# Minibinder variants against a Bacillus cereus group 3D domain-containing protein

The target was a 3D domain-containing protein from the Bacillus cereus group.

Target sequence: MAKAKEEERAREIAKAKEEERAKEVSKNNIQSAKRELTVVATAYTADPSENGTYGGRVLTAMGHDLTANPNMRIIAVDPKVIPLGSKVWVEGYGEAIAGDTGSAIKGNRIDVLMGSKSKAMNWGRKTVKVKIL

Starting binder sequence: GPLELRNLDPDTLRSIYVLARWLRQARAAGPEQRRRFEAEIRDLVRRFLARGHSVEEVAAAMQAARPELRGVEAYLRRILQ

Folding the sequences together gives this model.
Amino acid sequence: MAKAKEEERAREIAKAKEEERAKEVSKNNIQSAKRELTVVATAYTADPSENGTYGGRVLTAMGHDLTANPNMRIIAVDPKVIPLGSKVWVEGYGEAIAGDTGSAIKGNRIDVLMGSKSKAMNWGRKTVKVKIL
Amino acid sequence: GPLELRNLDPDTLRSIYVLARWLRQARAAGPEQRRRFEAEIRDLVRRFLARGHSVEEVAAAMQAARPELRGVEAYLRRILQ
């Protein structure tokens, strides 16, 4: 019994250490970003009422299944400005992949994927920094 | 011709769904955010008009994408003035 509690504490400590290391890696990547942009950002969800579907699924331009992964850190971009596949940091959103497109998303503007309509509504329409990592 | 959802390429289809989403968000927003969403809607609709589509066609496509929307054509004509 004492051994099982000790093992549980060890797992929690290991998890906390891994989380701290991930934050430090993310901070270093942001500091060494290749390019910085200022963009207008709106937010969307993977809900079928907000997207066209393909075979009953909501897919990104790169083929991610958002129906299965509605909390994925994905943004829609203009690929002429932010190349598809780019790793980015978005102010107020975090690290993400530029994995989606759309003719509505041209120039210095993005659409960020949110897990719920409430979060997307709270995001609104605002100007944010994007760093291409 | 008309913007029929079944025949649209993925980029155009997404733009119609984005327009419908922004209209819903504008209607639910306070005055400052409503103005911001309406600016985005106006810009995107004008791009459809520049490609030869009518306000009626865009409104019909938006309503087909979100059937619960009402008064879409009148709304678009108002904000485009």

Every structure and binding outcome here is a prediction from a computed model, not a measurement.

Trial 1. The binder mutation Ser15→Leu gave a large predicted loss of affinity against the starting design. In helix 1, serine had hydrogen-bonded to target Ser103 and the Ala104 backbone, whereas the variant could not be placed reliably. Leucine is bulkier and lacks a hydroxyl, so it probably suited this polar spot poorly.

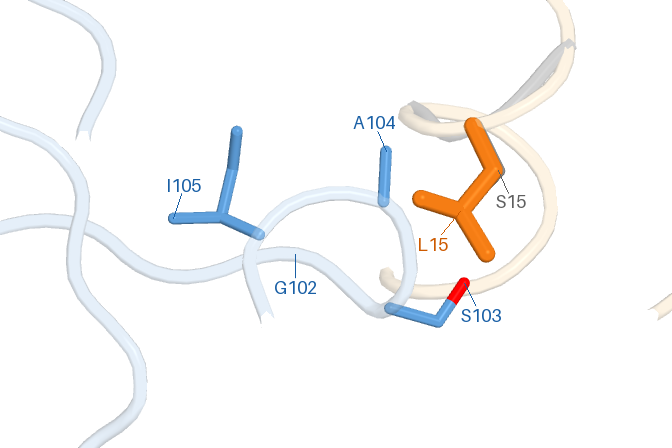
Ser15→Leu overlaid on the earlier design's pose, with the old side chain gray, the new one orange and target Gly102, Ser103, Ala104 and Ile105 blue. Each close-up shows one of several predicted models, with close polar atoms joined by dashes; only those that persist from model to model count as bonds in the text.

Trial 2. Gln33→Asp, in helix 2, was predicted to weaken binding greatly. Glutamine had hydrogen-bonded to the backbone of target Arg125, and no dependable binding mode emerged with aspartate. Its shorter side chain may have been unable to reproduce that bond.

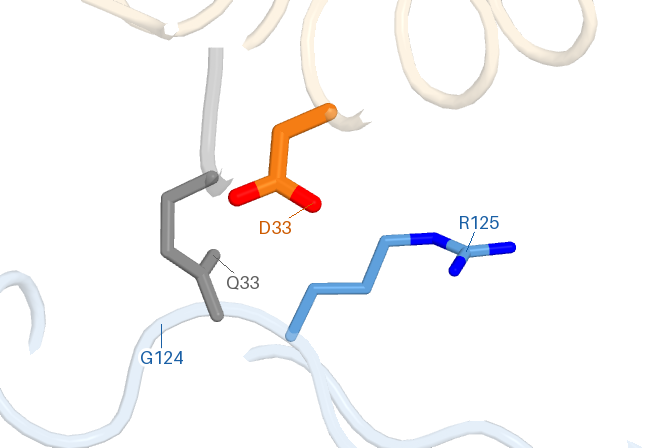
Gln33→Asp beside target Gly124 and Arg125.

Trial 3. With Leu44→Lys in helix 2, predicted affinity decreased sharply. Leucine had rested against target Ala104, while the variant's placement was uncertain. Burying a charge against alanine's methyl group was a likely cost.

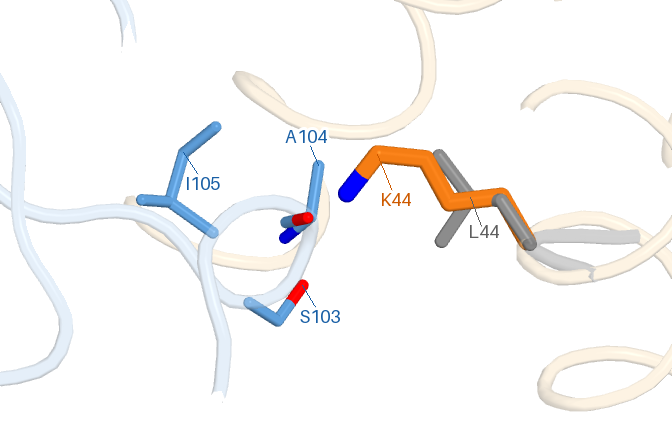
Leu44→Lys overlaid on the earlier pose, near target Ser103, Ala104 and Ile105.

Trial 4. Arg14→Ile, in helix 1, was expected to reduce affinity greatly. Arginine had formed a salt bridge with target Asp100 and a hydrogen bond to the Thr101 backbone. The variant yielded no trustworthy complex, perhaps because a branched, nonpolar side chain fitted this polar site badly.

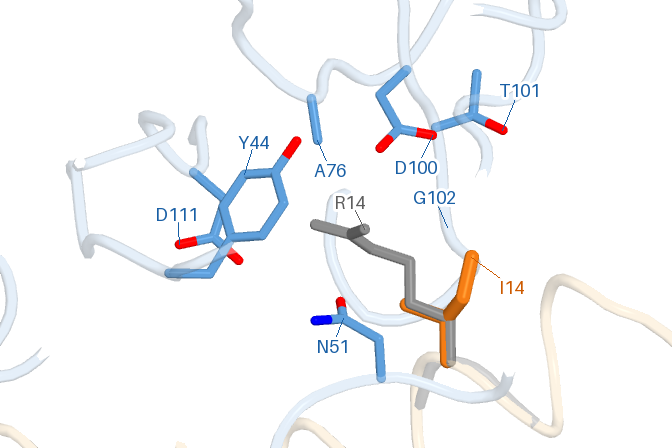
Arg14→Ile overlaid on the earlier pose, among target residues including Asp100, Thr101 and Gly102.

Trial 5. The predicted effect of Gln33→Tyr was strongly negative. As with aspartate, the binder could not be positioned with confidence. That both a shorter and a bulkier residue fared badly suggested that bonding to the target's Arg125 backbone depended on glutamine's reach and shape.

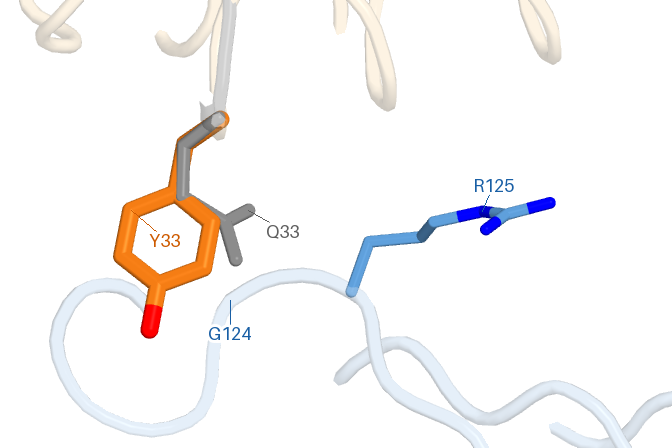
Gln33→Tyr overlaid on the earlier pose, beside target Gly124 and Arg125.

Trial 6. Arg36→Leu, in helix 2, gave a large predicted gain, and this variant became the current lead. Arginine had touched target Arg125 and hydrogen-bonded to its backbone, but had also brought two positive charges together. Leucine kept the packing, and relief from repulsion probably outweighed the lost bond. Elsewhere, binder Phe37 gained contact with target Thr42, and binder Ser15 lost its bond to the target's Ala104 backbone.

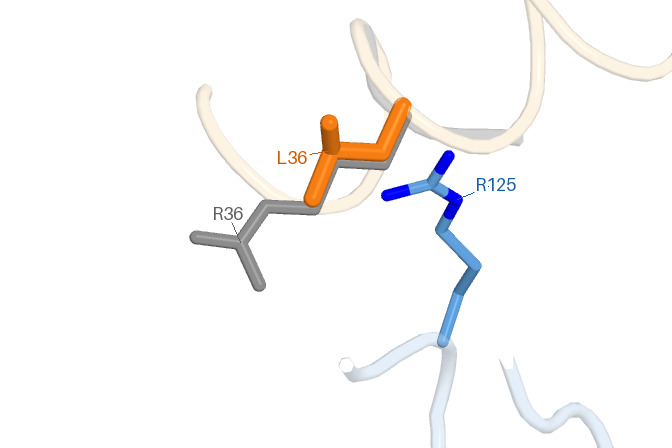
Arg36→Leu beside target Arg125.

Trial 7. Together, Arg14→Lys and Arg47→Glu were predicted to weaken binding. Lys14 kept arginine's bonds, while Glu47, in helix 2, exchanged a hydrogen bond to the target's Ser103 backbone for a salt bridge with target Lys106. Binder Asp11 now bonded to target Ser103 through its own backbone instead of its side chain, and binder Trp22 shifted from target Arg109 to Thr42. A looser hold on Ser103 may have been responsible, though neither mutation was tested alone.

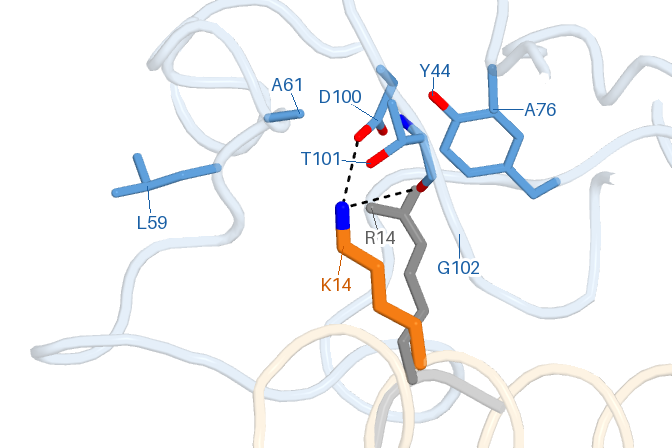
Arg14→Lys among target residues including Tyr44, Asp100 and Thr101.

Trial 8. Glu56→Arg left predicted affinity about the same, and the current lead stayed. Neither side chain at this helix 3 position made lasting contact with the target, which probably explained why a charge reversal was tolerated.

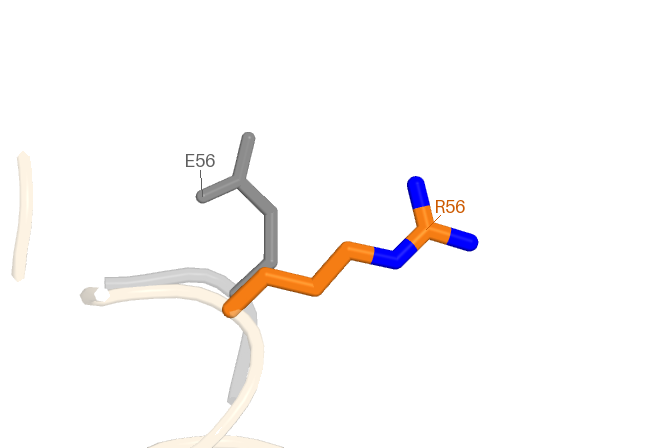
Glu56→Arg, with no target residue near enough to draw.

Trial 9. Pairing Arg14→Glu with Glu40→Asp produced no clear predicted change, so the pair was not kept. Glu14 lost the bonds to target Asp100 and Thr101 and only grazed Asn51. Asp40, in helix 2, retained salt bridges to target Arg109 and Arg125 and, along with binder Gln33, gained packing against Arg125. Binder Asp11 again switched to bonding through its backbone. Either the mutations offset each other, or the bonds at position 14 mattered less than trial 4 had suggested.

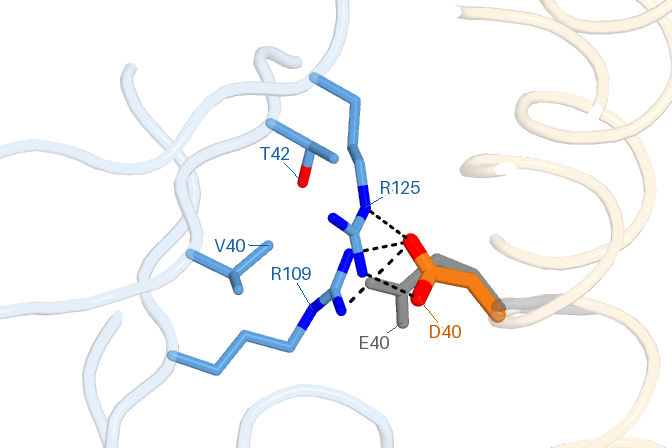
Glu40→Asp near target Val40, Thr42, Arg109 and Arg125.

Trial 10. A large predicted loss followed Phe37→Ala with Arg47→Lys, both in helix 2. Phenylalanine had covered target Thr42, Gly124 and Arg125, and arginine had bonded to the target's Ser103 backbone. The variant had no reliable docked position. Removing the ring may have left a gap, but the shorter lysine could also have contributed.

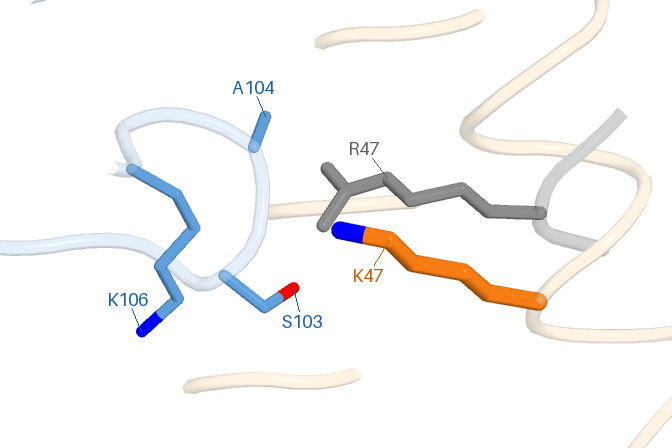
Arg47→Lys near target Ser103, Ala104 and Lys106.

Trial 11. Arg14→His with Phe37→Tyr was expected to reduce affinity substantially. Histidine lay against target Gly102 without the bonds to Asp100 and Thr101. Tyrosine replaced phenylalanine's broad packing with a hydrogen bond to the target's Gly124 backbone. Either exchange could have been costly, since a new contact need not repay those it displaces.

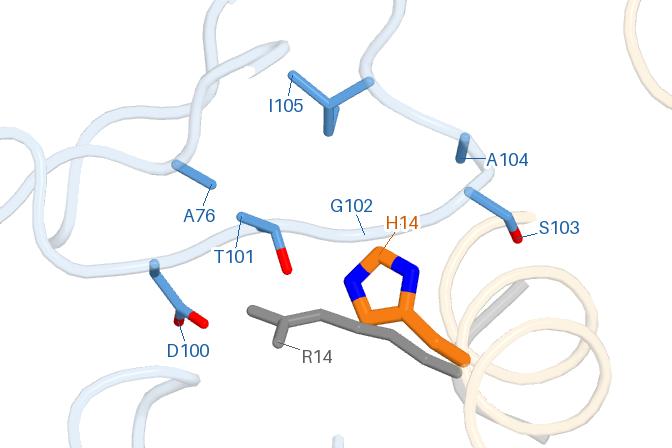
Arg14→His among target residues including Asp100, Thr101 and Gly102.

Trial 12. With Arg6→Glu and Glu40→Asp, predicted affinity increased, and both joined Leu36 in the current lead. Asp40 kept the salt bridges to target Arg109 and Arg125, and both it and binder Gln33 gained packing against Arg125. Binder position 6, in a loop, had no persistent target contact before or after. The shorter acid may have allowed a closer fit, but its share of the gain was not isolated.

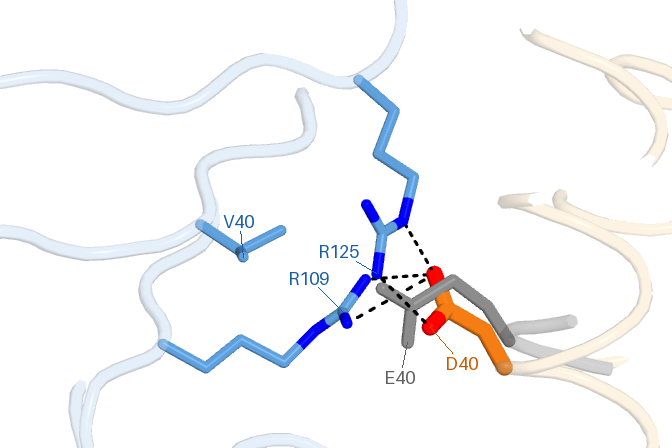
Glu40→Asp beside target Val40, Arg109 and Arg125.

Trial 13. The predicted effect of Gln25→Tyr, in helix 1, was roughly neutral, and it was set aside. Tyrosine preserved contact with target Met121, reached Ala120 and hydrogen-bonded to the Ala43 backbone. Binder Ala28 also met target Met121, and binder Arg66 formed a salt bridge with target Glu50. The contacts did not explain why these additions brought no benefit.

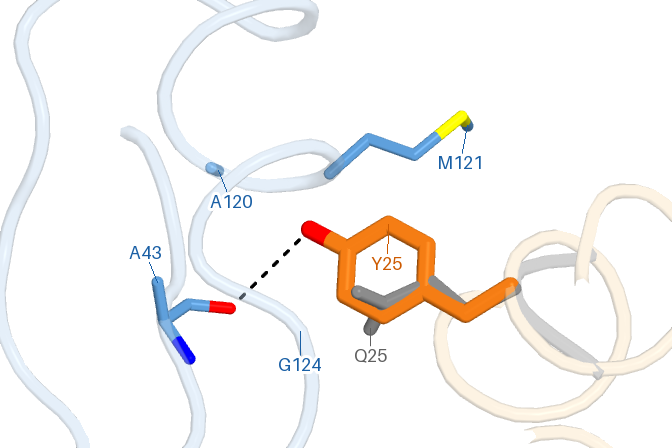
Gln25→Tyr near target Ala43, Ala120, Met121 and Gly124.

Trial 14. Asp11→Ile and Leu13→Phe, both in helix 1, decreased predicted affinity steeply. Isoleucine still touched target Ser103 but lost aspartate's hydrogen bonds to its side chain and backbone. Phenylalanine kept contact with target Gly52 and added Tyr54. Elsewhere, binder Ser15 regained its bond to target Ala104, binder Arg21 met target Glu50, and binder Asp40 lost its packing against target Arg125. The missing Ser103 bonds were a plausible cause, although the larger ring could not be excluded.

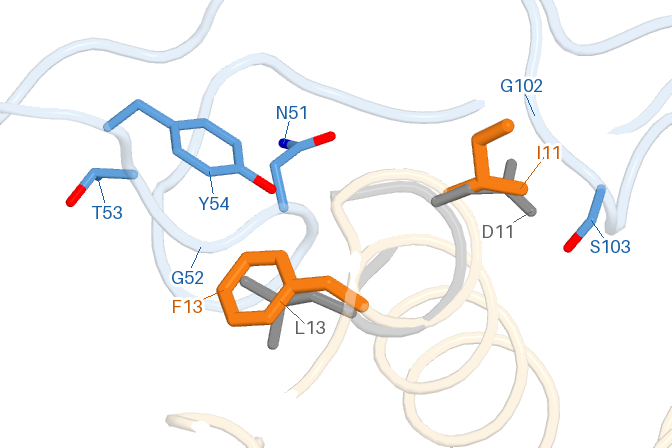
Leu13→Phe and Asp11→Ile near target residues including Gly52, Tyr54 and Ser103.

Trial 15. Predicted affinity held about level with the loop mutation Arg66→Tyr, which was not retained. Arginine had bonded to the target's Ser49 backbone while sitting near the like charge of target Lys117, whereas tyrosine simply leaned on Ser49. Losing a bond and losing a repulsion may have cancelled out.

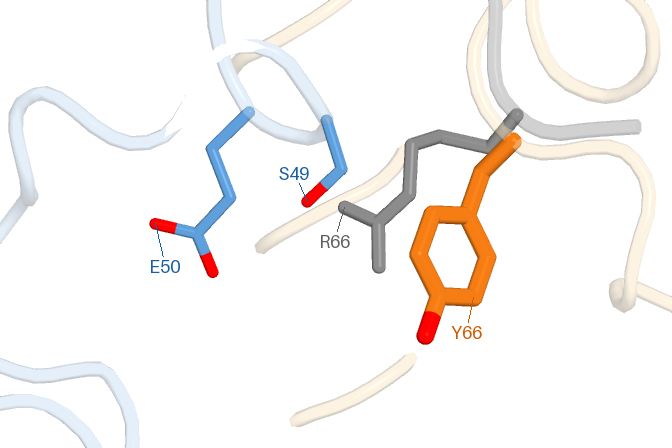
Arg66→Tyr beside target Ser49 and Glu50.

Trial 16. Tyr17→Thr with Arg47→Trp was predicted to weaken binding markedly. In helix 1, tyrosine had spanned target Ser49 through Gly52, while threonine reached only Glu50 and Asn51, adding a bond to the Glu50 backbone. Trp47 lost the bond to target Ser103 and found no stable partner, though binder Ala28 gained contact with target Met121. The reduced coverage, the lost bond or both probably mattered.

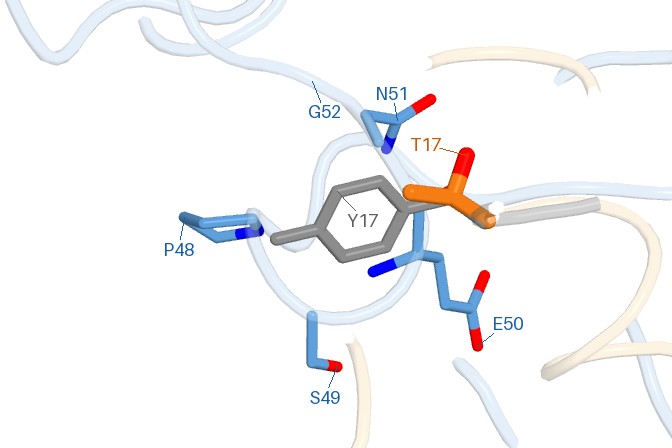
Tyr17→Thr alongside target Pro48, Ser49, Glu50, Asn51 and Gly52.

Trial 17. Pro10→Ala with Arg14→Lys made little predicted difference, and neither was carried forward. Alanine gave up proline's contact from helix 1 to target Tyr54, while lysine again preserved the bonds to target Asp100 and Thr101. Lysine therefore seemed an adequate substitute, pointing to Arg47→Glu as the likelier problem in trial 7.

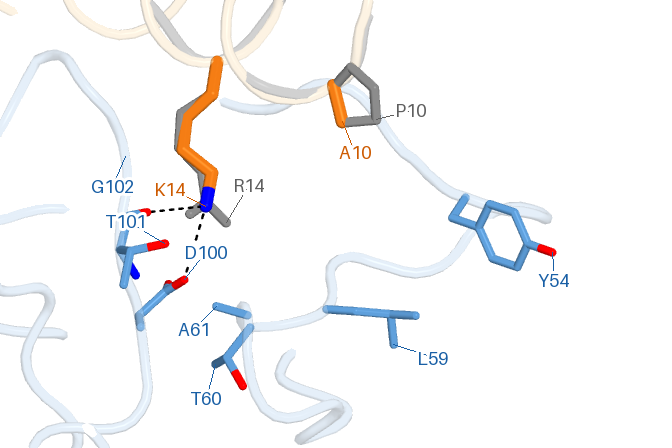
Arg14→Lys and Pro10→Ala near target residues including Tyr54, Asp100 and Thr101.

Trial 18. Pro10→Lys with Ala65→Leu was expected to leave affinity essentially unchanged, so the current lead remained. Lysine maintained the contact with target Tyr54, and leucine, in helix 3, lost alanine's glancing touch on target Ser49. Binder Tyr17 gained a bond to the target's Asn51 backbone, while binder Leu13 lost contact with target Gly52. Both mutated positions appeared peripheral.

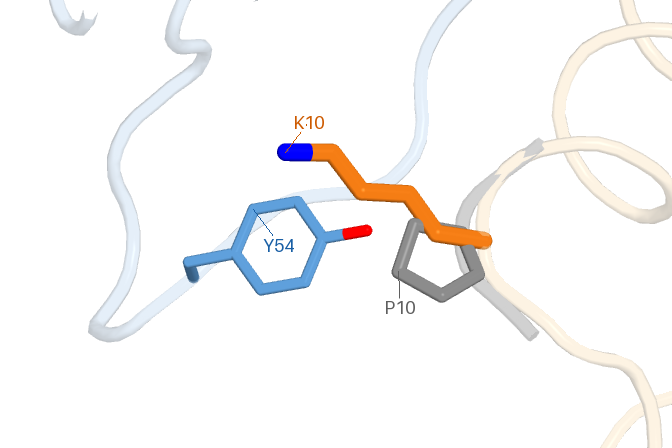
Pro10→Lys beside target Tyr54.

The best design overall came from trial 12. It carried Arg6→Glu, Arg36→Leu and Glu40→Asp, with a confidently modelled interface and a large predicted gain over the start.

Final binder sequence: GPLELENLDPDTLRSIYVLARWLRQARAAGPEQRRLFEADIRDLVRRFLARGHSVEEVAAAMQAARPELRGVEAYLRRILQ

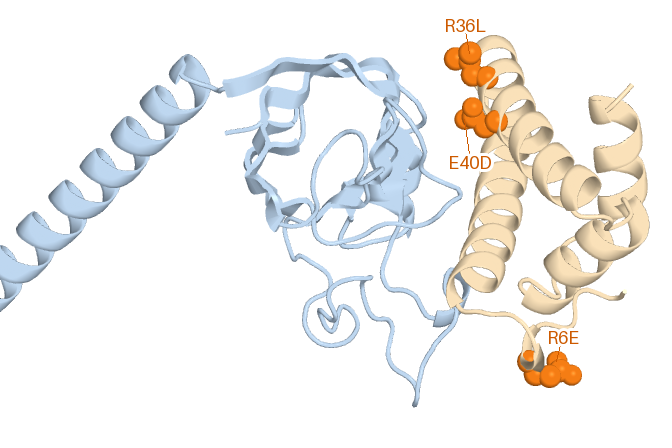
The whole final complex, with the target pale blue, the binder pale orange and the changed side chains Glu6, Leu36 and Asp40 as orange spheres.

Around target Arg109 and Arg125, the predictions favored a binder whose helix 2 supplied packing and negative charge: leucine rather than arginine at 36, glutamine at 33 and an acid at 40. Phenylalanine at 37 also seemed preferred, although it was changed only in pairs. Binder position 44 favored nonpolar leucine over lysine against target Ala104.

Along the target's Asp100 to Ser103 loop, the predictions favored polar binder side chains: a small serine at 15 and probably aspartate at 11 and arginine at 47. Arginine or lysine suited position 14, though glutamate was tolerated alongside binder Asp40. A broad ring at binder position 17 appeared to suit target Ser49 through Gly52. The changes to avoid were a positive charge beside target Arg125, hydrophobic replacements for these hydrogen-bonding residues and, less certainly, smaller side chains in place of the binder's rings at 17 and 37.